Designing a minibinder for a Brevundimonas DUF2794 protein

An exposed strand edge beside a helix poses a mixed chemical problem: a binder must satisfy backbone hydrogen bonds, cover greasy side chains and accommodate nearby charges. Here that surface belongs to a DUF2794 domain-containing protein from Brevundimonas. All structures and binding changes are computed, and none is confirmed by measurement.

Target: MSMNPHETGPQIGPVFFDRRELDPILKVYGRMVAQGEWRDYAMAGHKDFAEFAVFRRTGDAPAYRIEKRPALQTRQGQWAVIGEGGQVLRRGRDLPQVLRVFDARRFQVVE

Starting binder, 88 residues: DIEELEEAAEARLERRVRAVRRIGGVGFGFEVEPGEDSVTFIFRFRRVSPDMSDDELAAAVERIGERLYDLSLSFVNRLWRRREAAAQ

The predicted pose of the binder on its target:
């Protein structure tokens, strides 16, 4: 039942990712980097949400943003993947399920 | 080492910090930009060893990313505790 201290997000700061939340995100990120599709990421905490933004090239606008909004968890879900145009590509309560939007892109990249 | 990045970030909690490091066949860059009610970390990864396989690179990025998360969390906690103390 006890949580490892480094698996918990900040206690008094902005919304941030927990360690267990970041693990599946980093798995996706690492594979996309290895395939040459993504380069940088930005991880940010804000008052009402956290985000993990991925970039195809340094200095570009984000290719995707993975957003955590805890206030939405009892509604449509706190997790979303947002595309370059600001469109929500997938939202849900279960982070691994929301991240599956990136599985289809992996298949399309292989040439 | 990542511990050196943590020390650099702690010394400049309210200021922007940038660093570049290498671990094994992976190079990475680190930047933190604190805001008034936010904080942003920017991380860059590149393959340095051309012989590193995609699976090896992905695993290394995951491992280094987990350590960078620990640094990020420590920074956020210290920054906000400092700000909360200053508001008293």
């Amino acid at each position: 039942m006890s949580m490892n201290p480094h698996e918990t997000g900040p206690q008094i700061g902005p919304v941030f990712f927990d360690r267990r939340e970041l693990d599946p995100i980093l798995k996706v990120y690492g594979r996309m980097v290895a395939q040459g599709e993504w380069r940088d990421y930005a991880m940010a905490g804000h008052k009402d949400f956290a985000e993990f933004a991925v970039f195809r090239r340094t200095g570009d606008a984000p290719a995707y943003r993975i957003e955590k909004r805890p206030a939405l968890q009892t509604r449509q879900g706190q997790w979303a993947v947002i595309g370059e145009g600001g469109q929500v590509l997938r939202r849900g309560r279960d982070l691994p399920q929301v991240l599956r939007v990136f599985d289809a892109r992996r298949f399309q990249v292989v040439e | 080492d990542i511990e050196e990045l943590e020390e650099a970030a702690e010394a400049r909690l309210e200021r922007r910090v940038r660093a570049v490091r290498r671990i094994g066949g992976v190079g990475f860059g680190f930047e933190v930009e604190p805001g008034e009610d936010s904080v942003t970390f920017i991380f860059r990864f590149r393959r340095v060893s051309p012989d590193m396989s995609d699976d090896e690179l992905a695993a290394a990025v995951e491992r280094i990313g987990e350590r960078l998360y620990d640094l990020s969390l420590s920074f956020v906690n210290r920054l906000w505790r400092r700000r909360e103390a200053a508001a008293q």

Each trial edits the best design so far and is compared with it.

Q: How do D37Y, F41Y, F45V and L57I affect recognition of the target?

A: Predicted recognition suffers badly. On the binder's second strand, Tyr41 loses the packing Phe41 makes against target Phe16, and the smaller Val45 reaches target Tyr29 but no longer target Tyr41. Poorer hydrophobic coverage is a plausible cause.

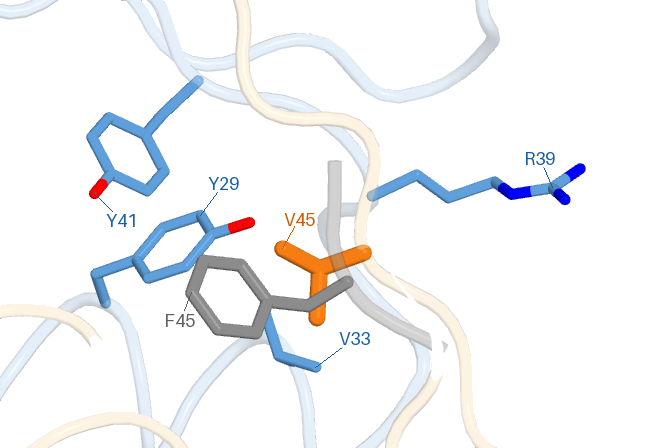
F45V near target Tyr29 and Tyr41, with the old side chain gray, the new one orange and target residues blue. Dashes in these pictures mark polar contacts in a single prediction; the discussion ignores those that don't recur across predictions.

Q: What's the binding verdict on R44L, Y69F and L73N?

A: Indifferent: no real change is predicted, and the edits are dropped. Binder Leu44 gives up a salt bridge to target Asp40, and Asn73 leaves target Gly9 and Pro10. Binder Phe69, lacking a hydroxyl, loses hydrogen bonds to the target backbone but keeps its packing, which may matter more.

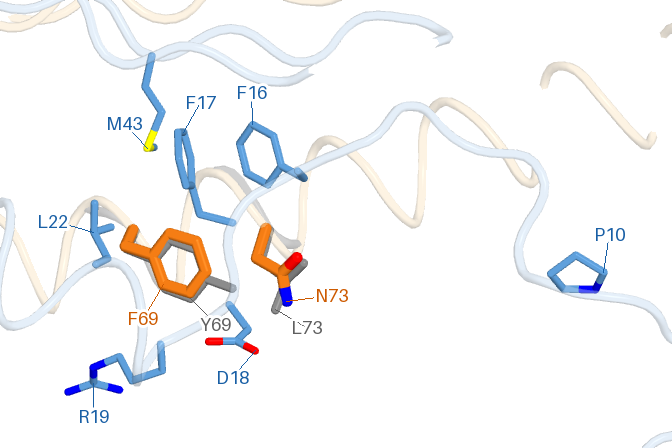
Y69F and L73N with target Pro10, Phe16, Phe17 and Arg19.

Q: What happens to binding when the binder carries I42T?

A: Predicted binding stays level, so the starting design remains. Either side chain at this strand position only grazes target Tyr41 and Ala42.

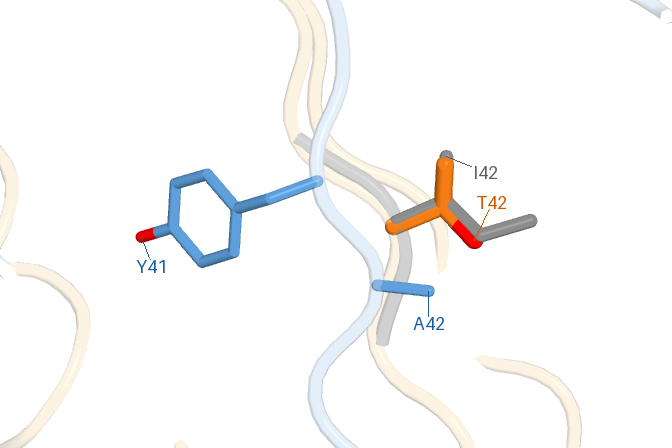
I42T beside target Tyr41 and Ala42.

Q: Would the V39I, I42T and E66R variant bind better or worse?

A: Better, by prediction, and all three edits are kept. On the binder's second helix, Glu66 sits near the like-charged target Asp23, whereas Arg66 forms a salt bridge with it. Relieving repulsion is the likeliest explanation, though Ile39, which preserves the backbone bond to target Gly45, may contribute.

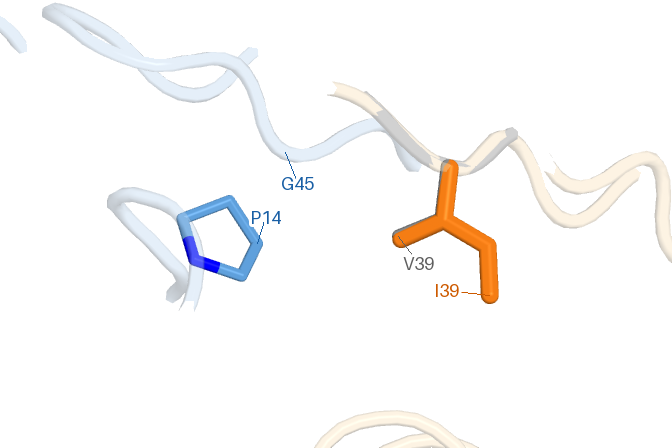
V39I near target Pro14 and Gly45.

Q: Judge F41L, R44N, E62G and L73M: does binding drop?

A: Yes, predicted binding drops steeply. Binder Leu41 keeps its backbone bond to target Met43 but loses target Phe16, which Met73 now touches. Binder Asn44 cannot form a salt bridge with target Asp40, and Gly62 abandons target Lys27 and may loosen its own helix.

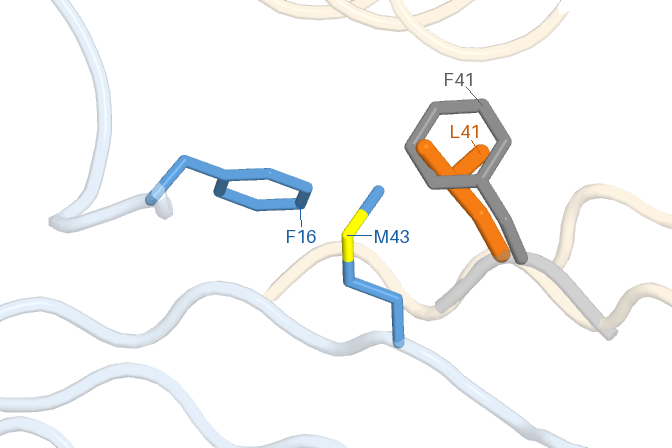
F41L with target Phe16 and Met43.

Q: Does E14A reduce affinity for the target?

A: Yes, it greatly reduces predicted affinity. Position 14, on the binder's first helix, has no steady target contact in either form, so the contacts do not explain this.

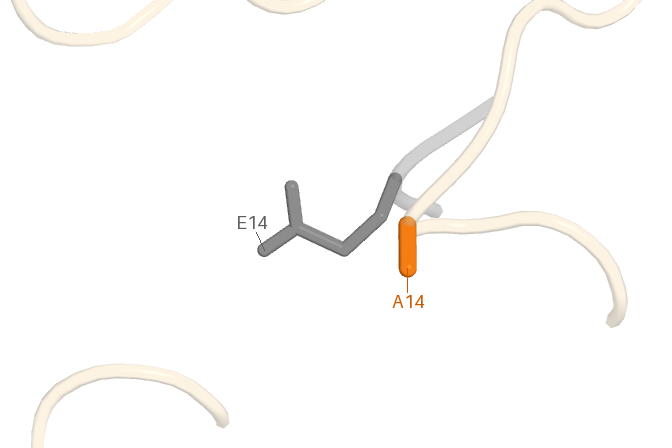
E14A, with no target residue close enough to draw.

Q: How does G24E affect recognition?

A: Predicted recognition improves, and the edit is kept. Neither residue at this first-helix position holds the target. Replacing flexible glycine may steady the helix. Elsewhere, binder Glu84 gains contact with target Ile12, while Ser72 loses target Phe16.

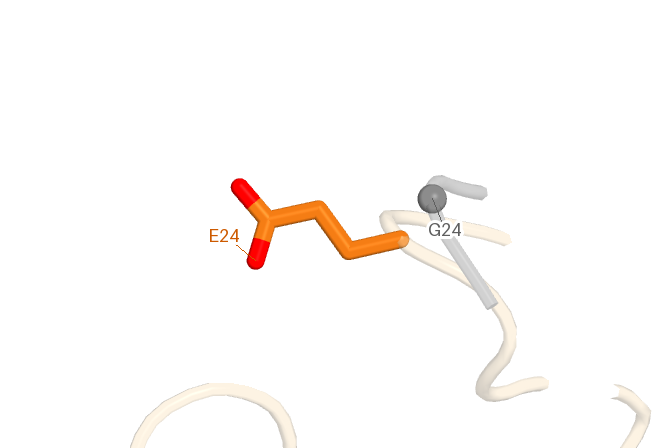
G24E, with no target residue within drawing range.

Q: What's the verdict on F41L, D54E, A58P and L68M?

A: Unfavorable: much weaker predicted binding. Binder Leu41 still reaches target Phe16 this time, but Glu54 slips off target Ala34. Binder Pro58 adds contact with that alanine, yet proline lacks a backbone NH and may strain the second helix.

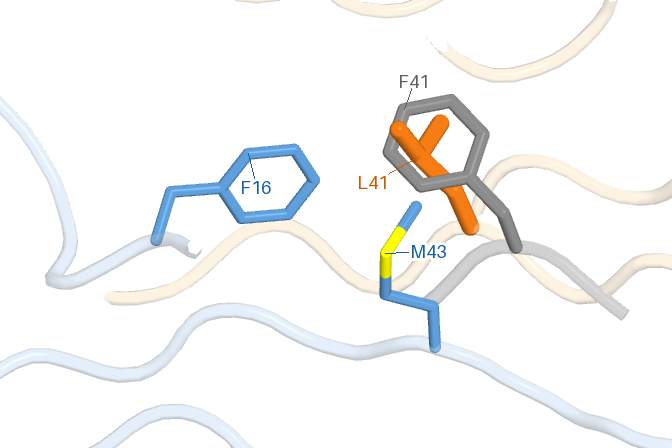
F41L beside target Phe16 and Met43.

Q: What happens to binding with W80E?

A: Predicted binding deteriorates. Late in the binder's second helix, Trp80 covers the target loop at Ile12, Gly13 and Pro14, which glutamate merely brushes. Losing that broad nonpolar contact probably accounts for the cost here.

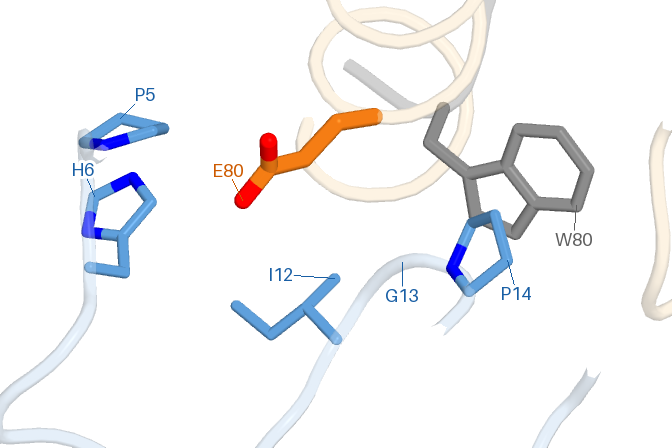
W80E near target Ile12, Gly13 and Pro14.

Q: Would the S38V variant bind better or worse?

A: Much worse, by prediction. Both residues rest against target His46, but farther along, binder Phe45 loses target Val33 and its hydrogen bond to target Asp40. A β-branched side chain may suit this binder loop poorly and shift the adjoining strand.

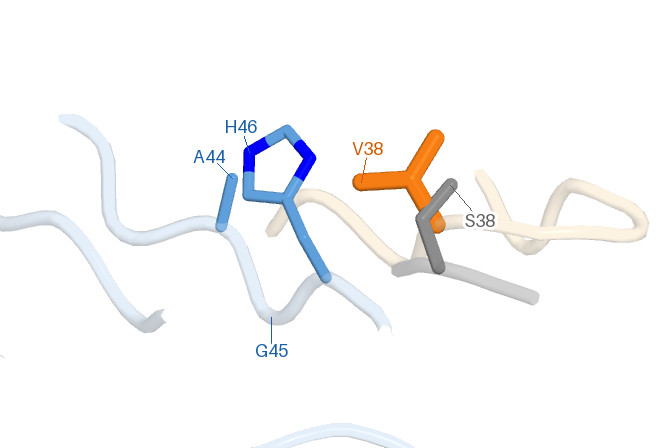
S38V with target Ala44, Gly45 and His46.

Q: Judge D37T: does binding drop?

A: Yes, predicted binding drops. Both loop residues only skim the target around Lys47, while binder Phe45 again loses target Val33 and Asp40. Aspartate may help shape the loop or attract the lysine from a distance.

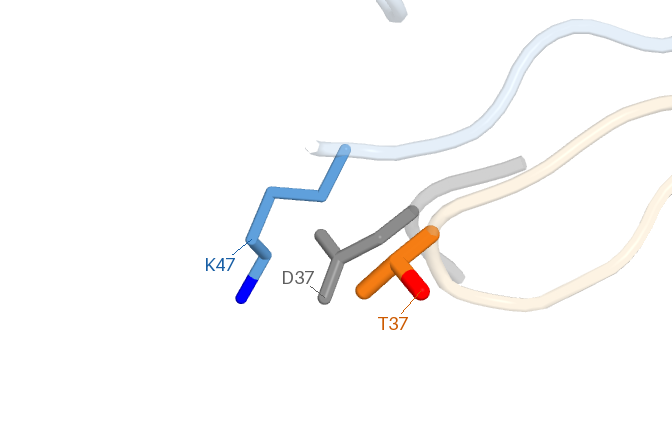
D37T near target Lys47.

Q: Do S38T, A58Q, R66F and L68F reduce affinity?

A: Yes, predicted affinity falls sharply. Binder Thr38, also β-branched, loosens from target His46. Binder Gln58 adds contact with target Arg31, and Phe66 with target Arg19, Asp23 and Leu26, but a phenyl ring cannot complement those charges. Extra contact need not mean a better fit.

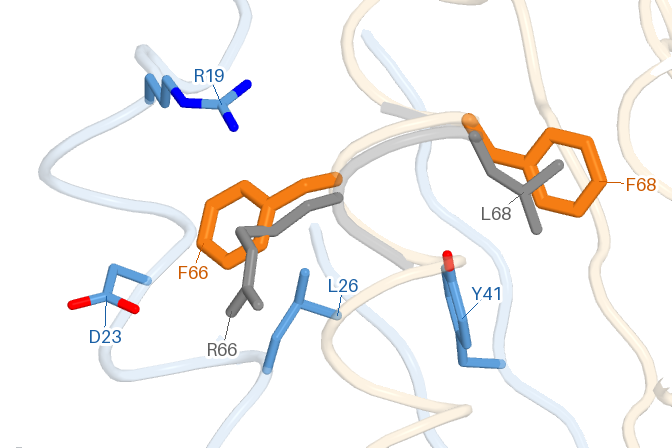
R66F and L68F with target Arg19, Asp23, Leu26 and Tyr41.

Q: How do F43W, R44G and V61T affect recognition?

A: Predicted recognition suffers greatly. Binder Trp43 keeps target Tyr41 and adds Met43, but Gly44 loses its packing on target Asp40 and may make the strand floppy. Binder Thr61 brings a hydroxyl to the nonpolar contact with target Tyr29 and Gly30.

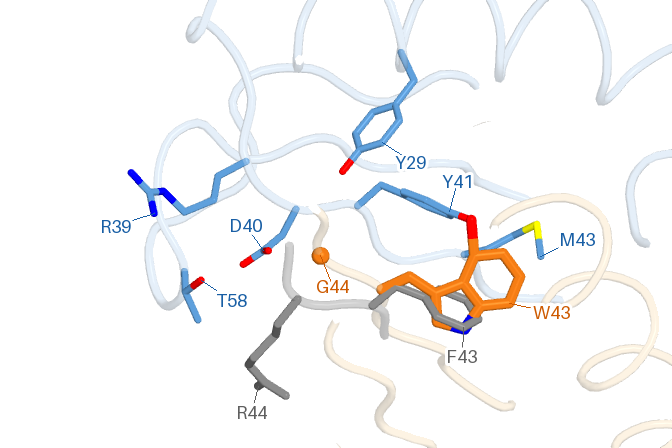
F43W and R44G near target Tyr29, Asp40, Tyr41 and Met43.

Q: What's the verdict on L57A, A58P and E84F?

A: Unfavorable: far weaker predicted binding. Binder Ala57 no longer reaches target Ala34, and Pro58 again puts proline in a helix. Binder Phe84 simply retains target Ile12. Binder Asp54 and Glu62 also lose their contacts, suggesting disturbed packing between the helices.

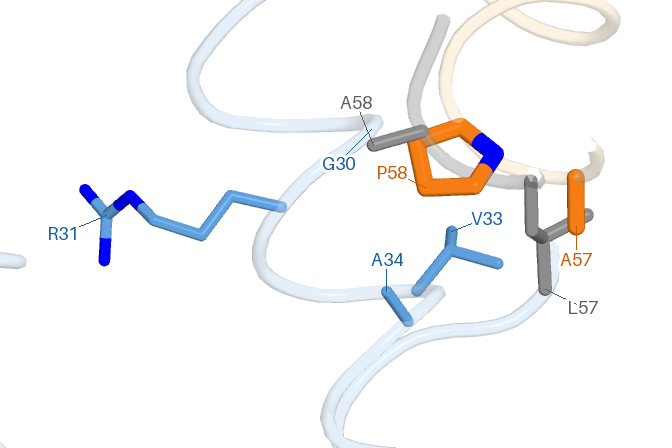
A58P and L57A facing target Gly30, Val33 and Ala34.

Q: What happens to binding with F45L, V61A and E84D?

A: Predicted binding deteriorates markedly. Each side chain shrinks: binder Leu45 loses its hold on target Val33 and Arg39, Ala61 loses target Gly30, and Asp84 loses target Ile12. The interface is probably left underfilled.

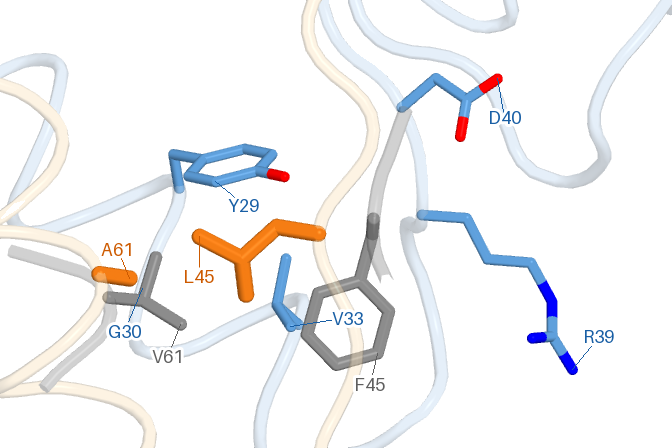
F45L and V61A with target Tyr29, Gly30, Val33 and Arg39.

Q: Would the D37T, F45Y, A58Y and D70R variant bind better or worse?

A: Far worse, by prediction. D37T is already costly alone. Binder Tyr45 loses target Val33, and bulky Tyr58, facing target Gly30, may push the helices apart. Binder Arg70 puts a positive charge where aspartate lay near target Arg19.

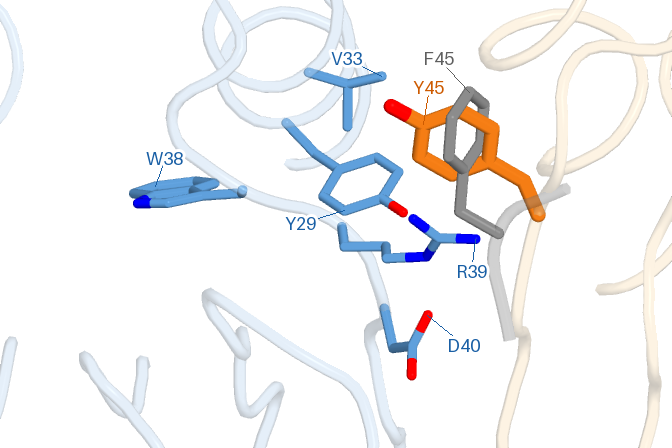
F45Y near target Tyr29, Val33, Arg39 and Asp40.

Q: Judge L73M, S74D, W80E and R82L: does binding drop?

A: No, predicted binding climbs, and all four edits are kept. Binder Met73 settles on target Phe16, which leucine only grazes, while positions 74 and 82 make no steady target contact. Binder Glu80 again gives up the target loop, so the other edits apparently offset its cost. None can be credited individually, and L73M also appeared in a much poorer variant.

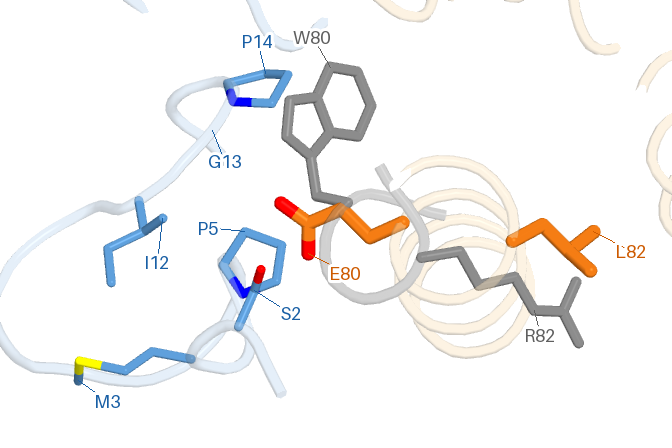
W80E and R82L with target Ile12, Gly13 and Pro14.

Q: Do D37N, F45H, D54N and Y69R reduce affinity?

A: Yes, predicted affinity falls greatly. Binder Arg69 gains a salt bridge to target Asp23, but loses target Phe17 and Met43 and sits near the like-charged Arg19. Binder His45 loses the hydrogen bond to target Asp40. Asn37's new backbone bond to target Lys47 apparently cannot compensate.

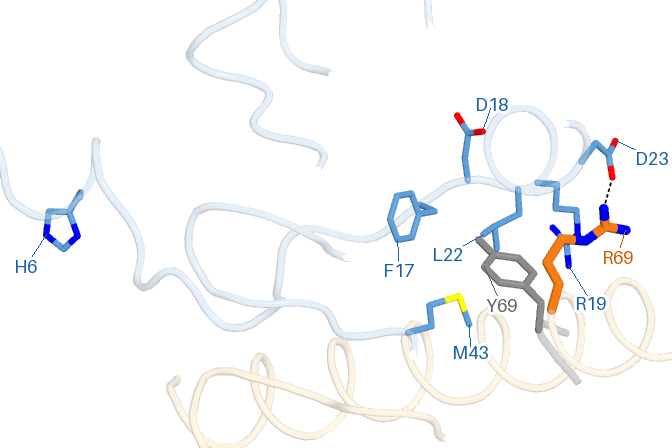
Y69R among target Phe17, Arg19, Leu22, Asp23 and Met43.

The best design overall carries G24E, V39I, I42T, E66R, L73M, S74D, W80E and R82L, and is predicted to bind far better than the start.

Final binder: DIEELEEAAEARLERRVRAVRRIEGVGFGFEVEPGEDSITFTFRFRRVSPDMSDDELAAAVERIGRRLYDLSMDFVNRLERLREAAAQ

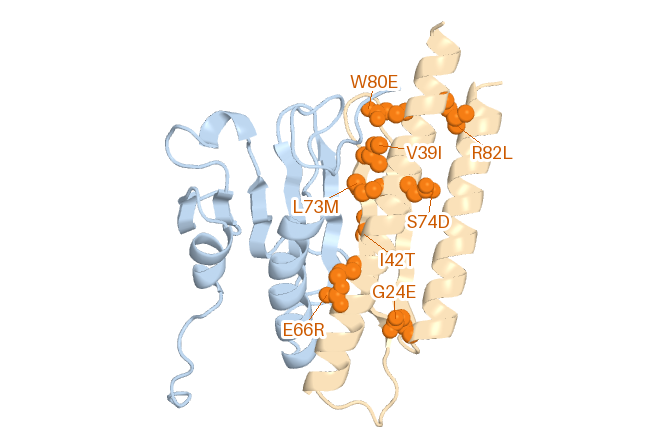
The final complex, with the target pale blue, the binder pale orange and changed side chains as orange spheres.

The predictions favor a binder strand whose residues 39, 41, 43 and 45 form backbone bonds along the target's edge. Phenylalanines at binder 41, 43 and 45 cover target Phe16, Tyr29, Tyr41 and Val33. On the binder's second helix, the favored arrangement has nonpolar Leu57, Val61 and a small Ala58 against target Tyr29, Gly30 and Ala34, an aromatic ring at 69 against target Leu22 and Met43, and Met73 and Val76 on target Phe16. Much of this evidence comes from grouped edits.

Near target Asp23, the predictions favor arginine over glutamate at binder 66, although that salt bridge is absent from the final model, where binder Asp70 pairs with target Arg19. They also favor keeping binder Glu14, Glu24, Asp37 and Ser38 despite little or no target contact. They argue against β-branched residues at 37 and 38, proline or bulk at 58, and glycine within the binding strand or helix.